# Side-chain changes in a minibinder against a DUF309 protein

The starting design is a 78-residue minibinder that lays two helices across a mostly helical face of a DUF309 domain-containing protein from Planctomycetaceae.

Target sequence: MDDIEKEQAERFDEAIRLFDAEEFFACHDVLEELWSETYSESRDFLQGLIHAAVALFHFGEGNLSGARKMYESHVRYLKPYLPSYAGLDLTGFERAMEDCFAELIHAGREYPHGARLPADRIPRLSGFRQPPLPDSSGPPLL

Starting design: SEREREREEKVNEYLDLFEEDHEIANRIFKLMQRMKKQGGDADEEDVEELKRLLKKSQKVQKKIFKVRKEMIQLDKQQ

A model of the two together, with the target as the first chain:
């Protein structure tokens, strides 16, 4: 294994830890560094995760219109990678995100006044990591 | 309000830049795949096009980083 692949995997693991610590700005910062160096089929996957983290950041800061827009964008970027990619159960993650953002989604065109990030429904990426299969050691994340 | 409109416009600008990046990055990816199939004798026109696309991509990425900073600052203003 070369040093570049090992470093990219370590940075992705760091991004997962930051996401699970609810440090969404720091999480997106790490993911953007990976994304900026990635011109492979994984670039849109990283972009989807970046937008998921930014959506949660906006939601927590009370920018509800921005949170909804970023949420919708992350869904579009991750869709081609369903049901799973890079060792993540993305179908499960997306269901958890939908549950977390339900109040914003149900508002439709109306501004969802008073909606708050529900702390008990914030997804954790580590909860969707899949055990490796014999042939699923495929490309390290990137 | 004016501040709500400003925040929404910044998010839209951010998302529009990612759409622009997506188109450029796809062209880079396809060109790199073509050059990989050519082995070690990459066409000079392809090398020059790759350099041009990478420079264009870097310009869009710089705009994304700038708009992101502005977007975050608008969120933290209360």
């Amino acid at each position: 294994m070369d040093d570049i692949e090992k470093e990219q995997a370590e940075r992705f693991d760091e991004a997962i830890r930051l996401f699970d610590a609810e440090e969404f700005f720091a999480c997106h910062d790490v993911l953007e560094e990976l994304w900026s160096e990635t011109y492979s089929e994984s670039r849109d996957f990283l972009q989807g995760l970046i937008h998921a983290a930014v959506a949660l950041f906006h939601f927590g800061e009370g920018n509800l219109s921005g949170a909804r827009k970023m949420y919708e964008s992350h869904v579009r970027y991750l869709k081609p990678y369903l049901p799973s990619y890079a060792g993540l159960d993305l179908t499960g993650f997306e269901r958890a995100m939908e549950d977390c953002f339900a109040e914003l989604i149900h508002a439709g065109r109306e501004y969802p006044h008073g909606a708050r990030l529900p702390a008990d429904r914030i997804p954790r990426l580590s909860g969707f990591r899949q055990p490796p299969l014999p042939d699923s050691s495929g490309p390290p994340l990137l | 309000s004016e501040r709500e409109r400003e925040r929404e416009e910044k998010v839209n600008e951010y998302l529009d830049l990612f759409e622009e990046d997506h188109e450029i990055a796809n062209r880079i990816f396809k060109l790199m795949q073509r050059m990989k199939k050519q082995g070690g004798d990459a066409d000079e026109e392809d090398v020059e096009e790759l350099k041009r696309l990478l420079k264009k991509s870097q310009k869009v990425q710089k705009k994304i980083f700038k708009v992101r900073k502005e977007m975050i600052q608008l969120d933290k203003q209360q």

Binder helix 1 runs from target Asn63, Lys69 and Met70 past His51 and Trp35 to the loop bearing Tyr39. Helix 2 returns over target Trp35, Glu32 and His28 toward Phe25 and His58. All complexes are modeled, and all binding outcomes are predicted from them rather than measured. Each step alters the template, meaning the best design so far, which is initially the starting design.

## Step 1: F18N+E19L+Q61Y+I64V

Binder Phe18 rests against target Trp35, Gln47 and His51, and Glu19 hydrogen-bonds to target Tyr77. Binder Gln61 and Ile64 also touch Trp35, with Gln61 bonding to target Tyr39. The variant scores far below the template. Asn18 bonds to Gln47, but the Tyr77 and Tyr39 bonds disappear and only Tyr61, of the four, sits firmly on Trp35. Thinner packing may contribute.

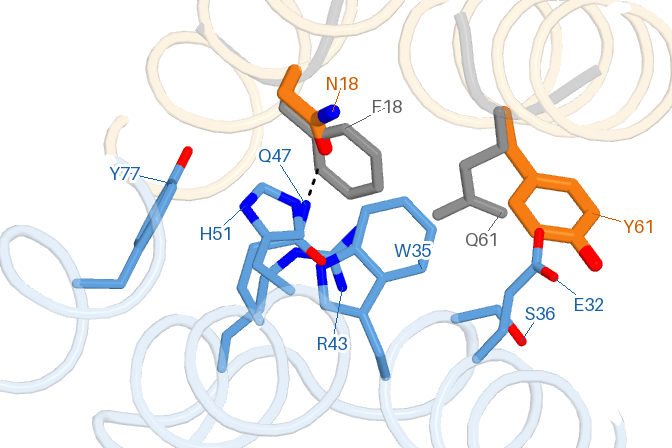
F18N and Q61Y near target Trp35, Ser36 and His51, with old side chains gray, new ones orange and target residues blue. Only one of the repeated predictions is pictured each time, with dashes for its possible hydrogen bonds; the description keeps to bonds found in a majority of the models.

## Step 2: S57D+I72V

Binder Ser57 hydrogen-bonds to target Tyr39, while Ile72 lies against target Phe25 and Phe57. Predicted binding is about unchanged, and the template stays. Asp57 keeps the bond and adds a salt bridge to target Arg43, whereas the shorter Val72 loses Phe57. Gain and loss may cancel.

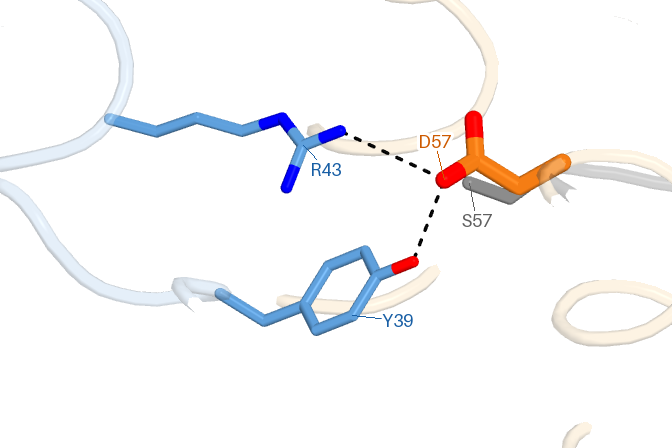
S57D beside target Tyr39 and Arg43.

## Step 3: E8A+F18K+F29Y+R68Q

Binder Glu8 forms a salt bridge with target Lys69, as Arg68 does with target Asp29 and Glu32. Phe18 covers target Trp35, and Phe29 meets target Ser40 and Glu41. The calculation strongly disfavors the combination. Lys18 pairs with Glu32 but leaves Trp35, and Tyr29 shifts toward target Tyr39. The lost bridges and a charge placed among rings are plausible costs.

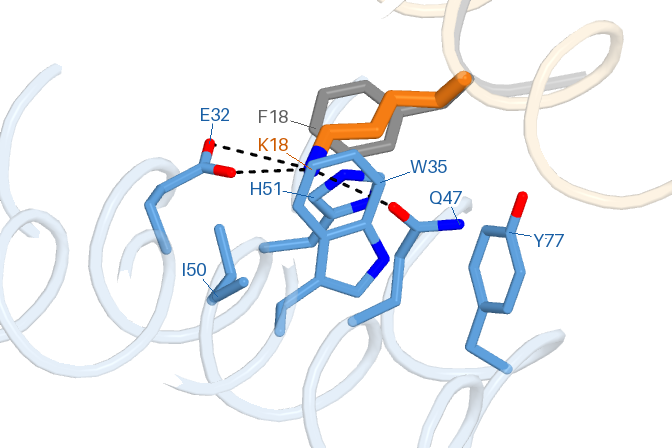
F18K among target Glu32, Trp35, Gln47 and His51.

## Step 4: R7H+E19W

Binder Arg7 leans on target Asn63, and Glu19 bonds to target Tyr77. This variant is predicted to bind far worse. His7 gains a hydrogen bond to target His58, but Trp19 only grazes Tyr77, perhaps trading a useful polar contact for unsupported bulk.

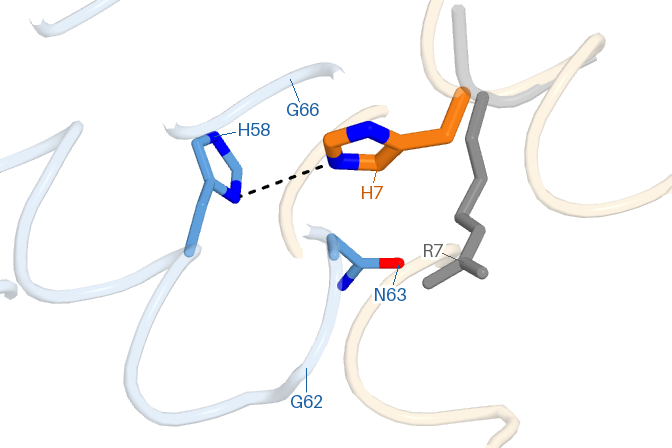
R7H near target His58 and Asn63.

## Step 5: F18I+D21A

Binder Phe18 and Asp21 both contact target Trp35, and Asp21 pairs with target Arg43. By the model, the variant is less likely to bind. Ile18 exchanges Trp35 for target Tyr77, Ala21 cannot form the salt bridge, and binder Ile64 also leaves Trp35. Any of these losses could matter.

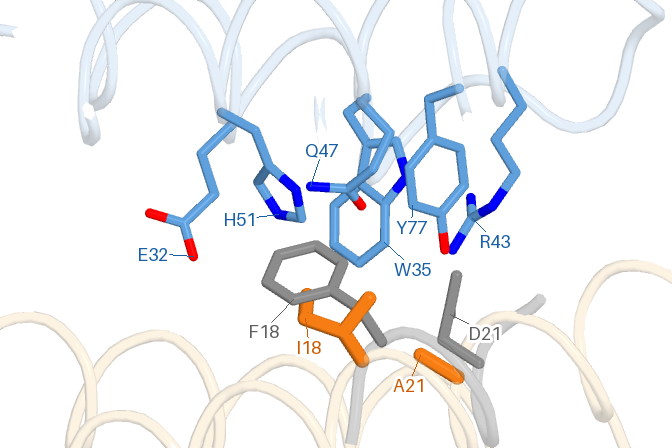
F18I and D21A around target Trp35, Arg43 and Tyr77.

## Step 6: D21V+F29L

Aliphatic residues replace binder Asp21, the partner of target Arg43, and Phe29, which spans target Ser40 and Glu41. The pair scores far below the template. Val21 retains only target Trp35 and Leu29 only Ser40, while binder Ser57 and Gln61 each lose a contact with target Tyr39. The hold on this loop probably loosens.

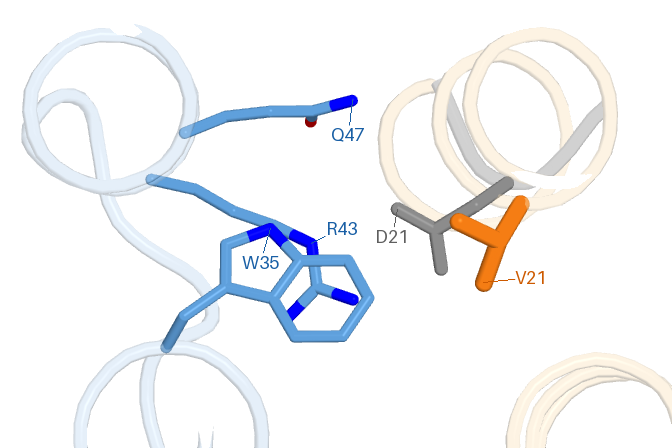
D21V beside target Trp35, Arg43 and Gln47.

## Step 7: Y14K+R68Q

Binder Tyr14 and Arg68 both engage target Glu32, and they touch target Met70 and His28, respectively. Predicted binding is far worse. The model cannot place this binder reliably, so no new contacts are available to explain the result.

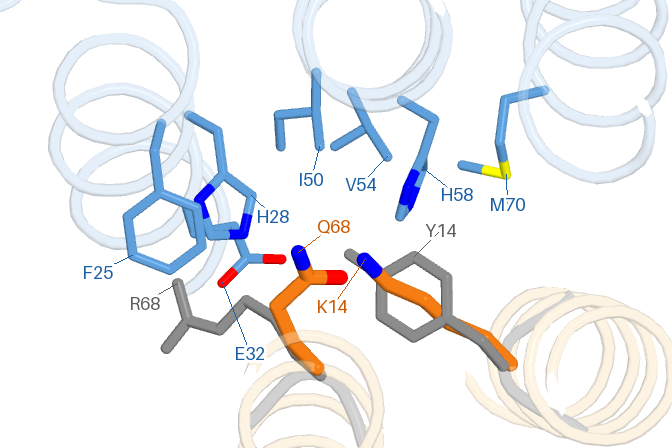
Y14K and R68Q with target His28, Glu32 and Met70.

## Step 8: F18W+A25S

Binder Phe18, against target Trp35, Gln47 and His51, grows to tryptophan. Ala25, against target Tyr39 and Arg43, gains a hydroxyl. The calculation disfavors the pair. Trp18 reaches target Ile50 and bonds to His51, while Ser25 trades its packing for a bond to Arg43. Crowding or the lost packing may outweigh these additions.

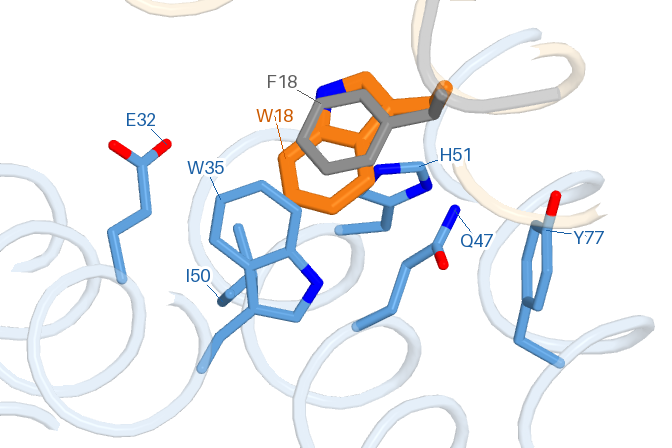
F18W among target Trp35, Ile50 and His51.

## Step 9: E8A+D21N+F29Y+R68Q

Binder Glu8, Asp21 and Arg68 form salt bridges with target Lys69, Arg43 and the Asp29/Glu32 pair, respectively. Phe29 touches target Ser40 and Glu41. The variant scores below the template. Asn21 and Gln68 substitute neutral hydrogen bonds, Ala8 loses Lys69, and Tyr29 keeps both neighbors. Lost charge pairing is a likely cost, and the milder fall than in step 3 suggests that Asn21 is less harmful than Lys18 in this background.

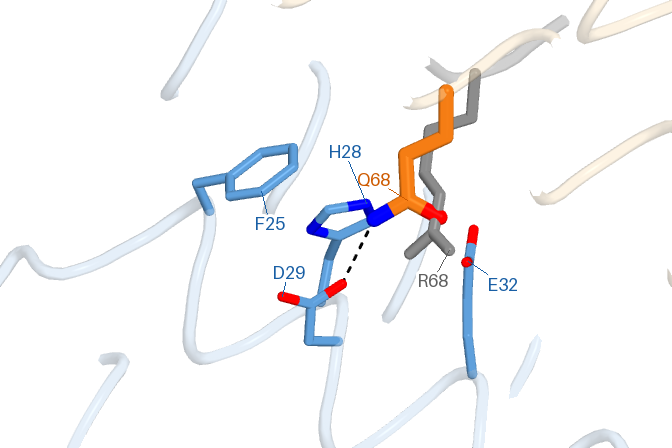
R68Q near target Phe25, His28, Asp29 and Glu32.

## Step 10: E8H+S57T

Binder Glu8 pairs with target Lys69, and Ser57 bonds to target Tyr39. The model finds binding much less likely. His8 and Thr57 still touch those partners, but the salt bridge and hydrogen bond are gone, suggesting that proximity alone does not replace them.

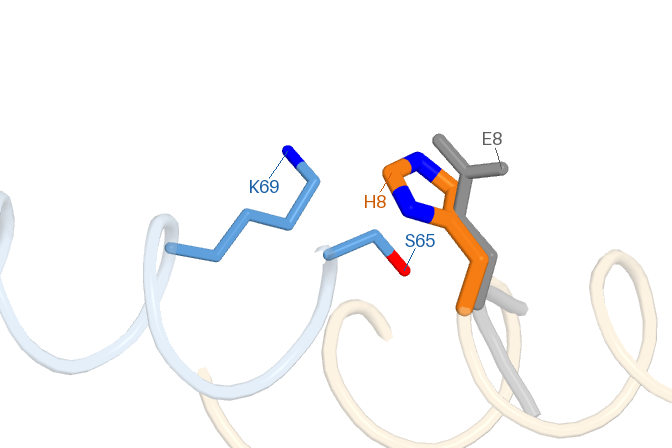
E8H beside target Ser65 and Lys69.

## Step 11: E8Q+F18K+D21N+R68Q

Amides replace the salt-bridging binder residues Glu8, Asp21 and Arg68, and lysine replaces Phe18 beside target Trp35 and His51. The set is strongly disfavored by the calculation. No dependable binding arrangement emerges, so blaming the altered charges remains conjecture.

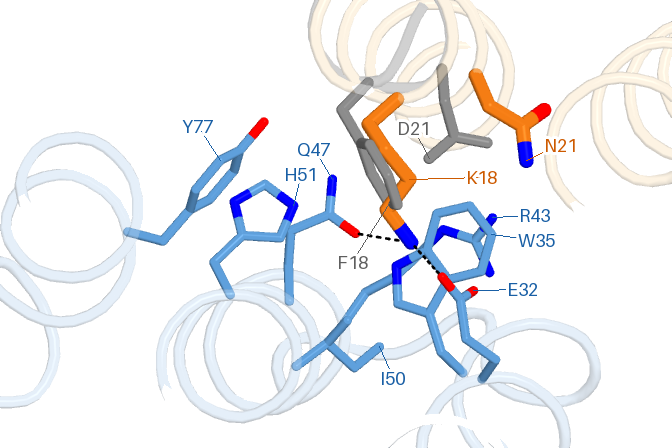
F18K and D21N with target Trp35, Arg43 and His51.

## Step 12: D41N+R68F

Binder Asp41 lies in a loop without lasting target contact. Arg68 bonds to target His28 and bridges to Asp29 and Glu32. The variant is predicted to bind better and becomes the template. Phe68 settles against target Phe25 and His28, although the bridges vanish, as does binder Tyr14's bond to Glu32. Asn41 stays off the interface, so ring packing is the likelier cause, though neither change is tested alone.

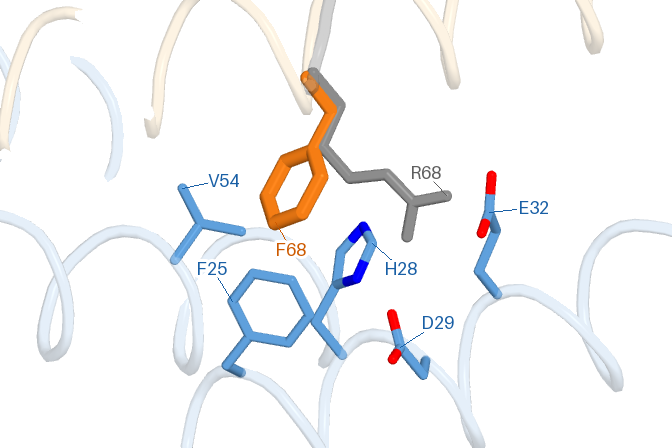
R68F among target Phe25, His28, Asp29 and Glu32.

## Step 13: F18Q+M71W

Binder Phe18 still meets target Trp35, Gln47 and His51, and Met71 touches target His58. The pair scores below the new template. Gln18 bonds to Gln47 but leaves Trp35. Trp71 spreads onto target Val54, Gly66 and Met70, while binder Arg7 and Asp75 lose packing nearby, possibly displaced by the large ring.

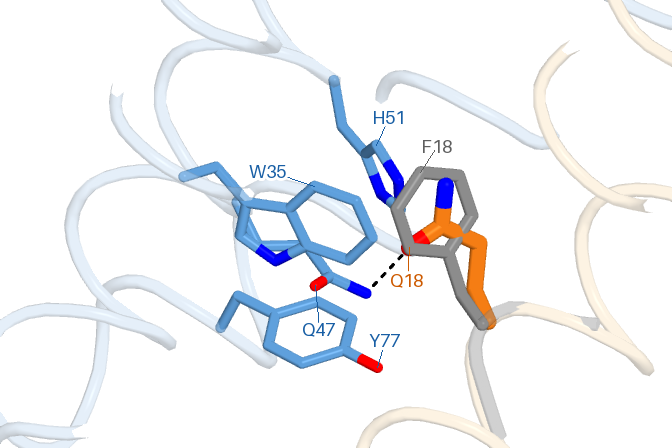
F18Q near target Trp35, Gln47 and His51.

## Step 14: D21E+L54R+F65S+I72R

Binder Asp21 pairs with target Arg43, and Phe65 brushes target Glu32. Leu54 rests on target Tyr39, and Ile72 on target Phe25 and Phe57. Binding is predicted to be far worse. Glu21 and Arg72 preserve the contacts and Ser65 bonds to Glu32, but Arg54 scarcely reaches Tyr39. Charged groups may suit these aromatic surfaces poorly.

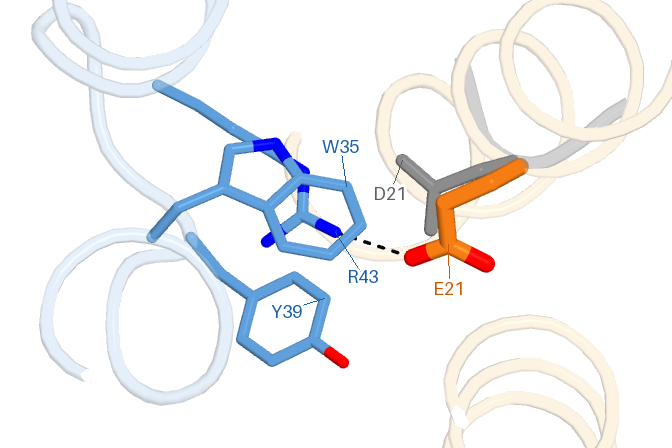
D21E beside target Trp35, Tyr39 and Arg43.

## Step 15: R7Y+I64F+F65K+D75N

Binder Arg7 and Asp75 contact target Asn63, Ile64 lies on target Trp35, and Phe65 skims target Glu32. The result scores far below the template. Tyr7 and Asn75 add contacts around target His58 and Asn63, and Lys65 remains marginal. Phe64 abandons Trp35 for Glu32, and binder Glu8 loses target Lys69, which may outweigh the gains.

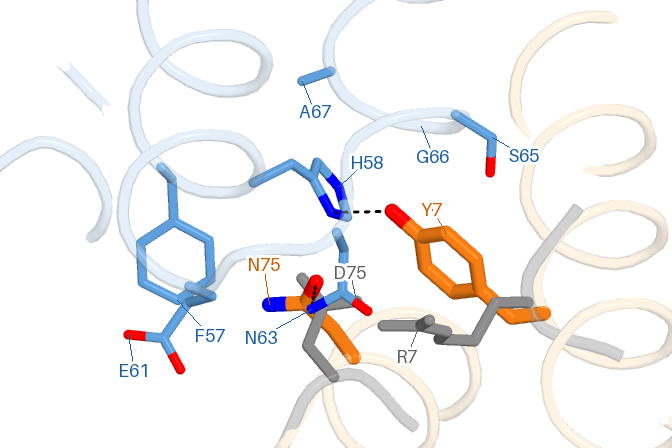
R7Y and D75N around target His58, Glu61 and Asn63.

## Step 16: E44P+Q61I

Binder Glu44 has no stable target partner, while Gln61 touches target Trp35 and Ser36 and bonds to Tyr39. The variant scores about level with the template and is not kept. Pro44 stays clear of the target, and Ile61 keeps the packing without the bond. Binder Phe65 and Phe68 gain contacts with target Glu32 and Val54, perhaps compensating.

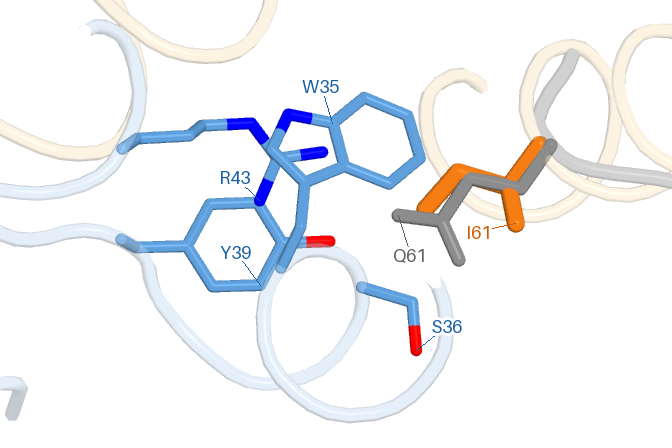
Q61I near target Trp35, Ser36 and Tyr39.

## Step 17: V11E+A25Q+F29P+D75N

Binder Val11 nestles against target Gly66, Lys69 and Met70. Ala25 and Phe29 meet the target's Tyr39 loop, and Asp75 bonds to target His58 and Asn63. By the model, binding is far less likely. Asn75 keeps its bonds and Glu11 gains one to Asn63, but Glu11 leaves Lys69 and Met70, and Gln25 and Pro29 lose the loop. Burying a charge and putting proline in a helix could both be costly.

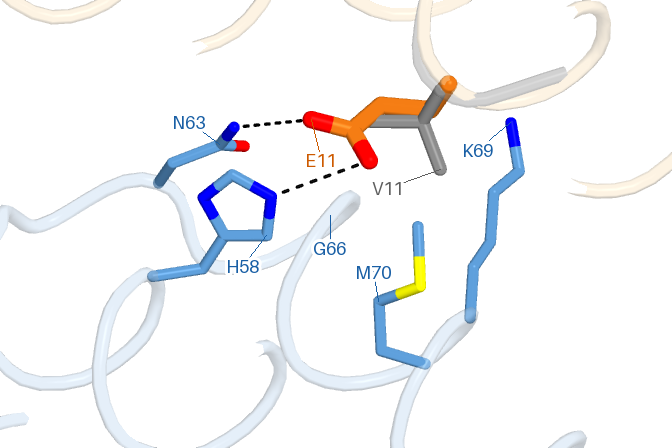
V11E among target Asn63, Gly66, Lys69 and Met70.

## Step 18: M32L+D75S

Binder Met32 lightly contacts target Tyr39, and Asp75 engages target His58, Glu61 and Asn63. The calculation shows no clear preference, so the template stands. Leu32 remains peripheral and Ser75 keeps only the His58 bond, suggesting that the other contacts are dispensable.

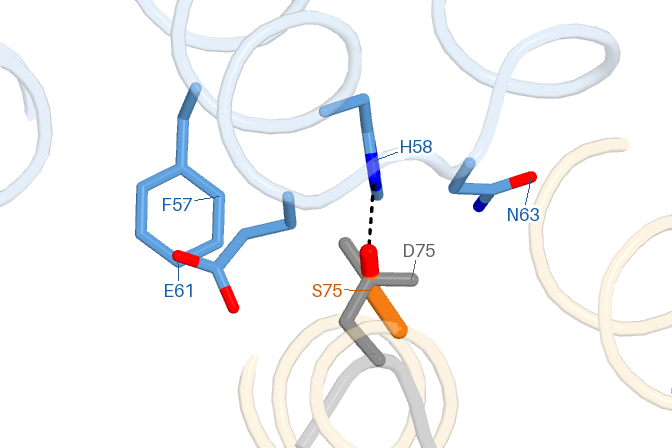
D75S beside target His58, Glu61 and Asn63.

## Step 19: D16A+F18T+F29Y+Q61I

Binder Asp16 makes no persistent target contact. Phe18 touches target Trp35, Gln47 and His51, Phe29 target Ser40, and Gln61 target Trp35, Ser36 and Tyr39. The combination scores above the template and replaces it. Ala16 remains unengaged, Thr18 keeps only His51, Tyr29 adds target Glu41, and Ile61 holds Trp35 and Ser36. Binder Tyr14, Phe65 and Phe68 gain packing against target His51, Glu32 and Val54, respectively. The helices may seat more closely, but no single change can be credited.

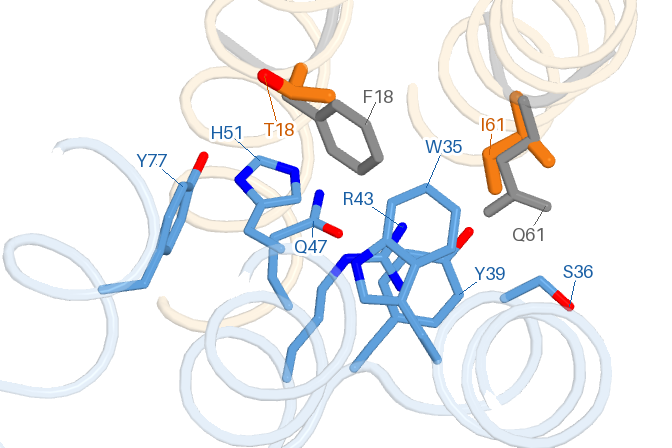
F18T and Q61I around target Trp35, Ser36 and His51.

## D16A+F18T+F29Y+D41N+Q61I+R68F

The best design carries the changes from steps 12 and 19. It is predicted to bind far better than the starting design, and its interface is modeled with confidence.

Final design: SEREREREEKVNEYLALTEEDHEIANRIYKLMQRMKKQGGNADEEDVEELKRLLKKSQKVIKKIFKVFKEMIQLDKQQ

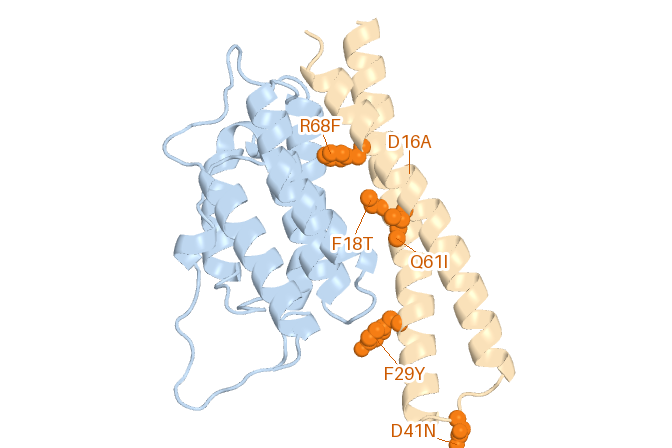
The final complex, with the target pale blue, the binder pale orange and side chains that differ from the start as orange spheres.

## What the predictions favor

Because every step combines changes, these preferences are inferences. Along binder helix 2, the predictions favor nonpolar side chains against the target's rings: Leu54 on Tyr39, Ile61 and Ile64 on Trp35, Phe68 on Phe25 and His28, and Ile72 on Phe25 and Phe57. On helix 1, they favor compact Val11 against target Gly66, Tyr14 against target His51 and Met70, and small Ala25 and an aromatic residue 29 at the target's Tyr39 loop.

The polar contacts worth keeping join binder Glu8 to target Lys69, Asp21 to target Arg43, and serine or aspartate at 57 to target Tyr39. Binder position 75 tolerates serine, which still bonds to target His58. Position 18 appears to depend on its companions, since threonine belongs to the best design while asparagine, glutamine, lysine, isoleucine and tryptophan occur only in disfavored sets.

The predictions argue against placing charges at nonpolar contacts, putting proline at binder position 29, and adding bulk or hydrogen bonds at the expense of existing packing.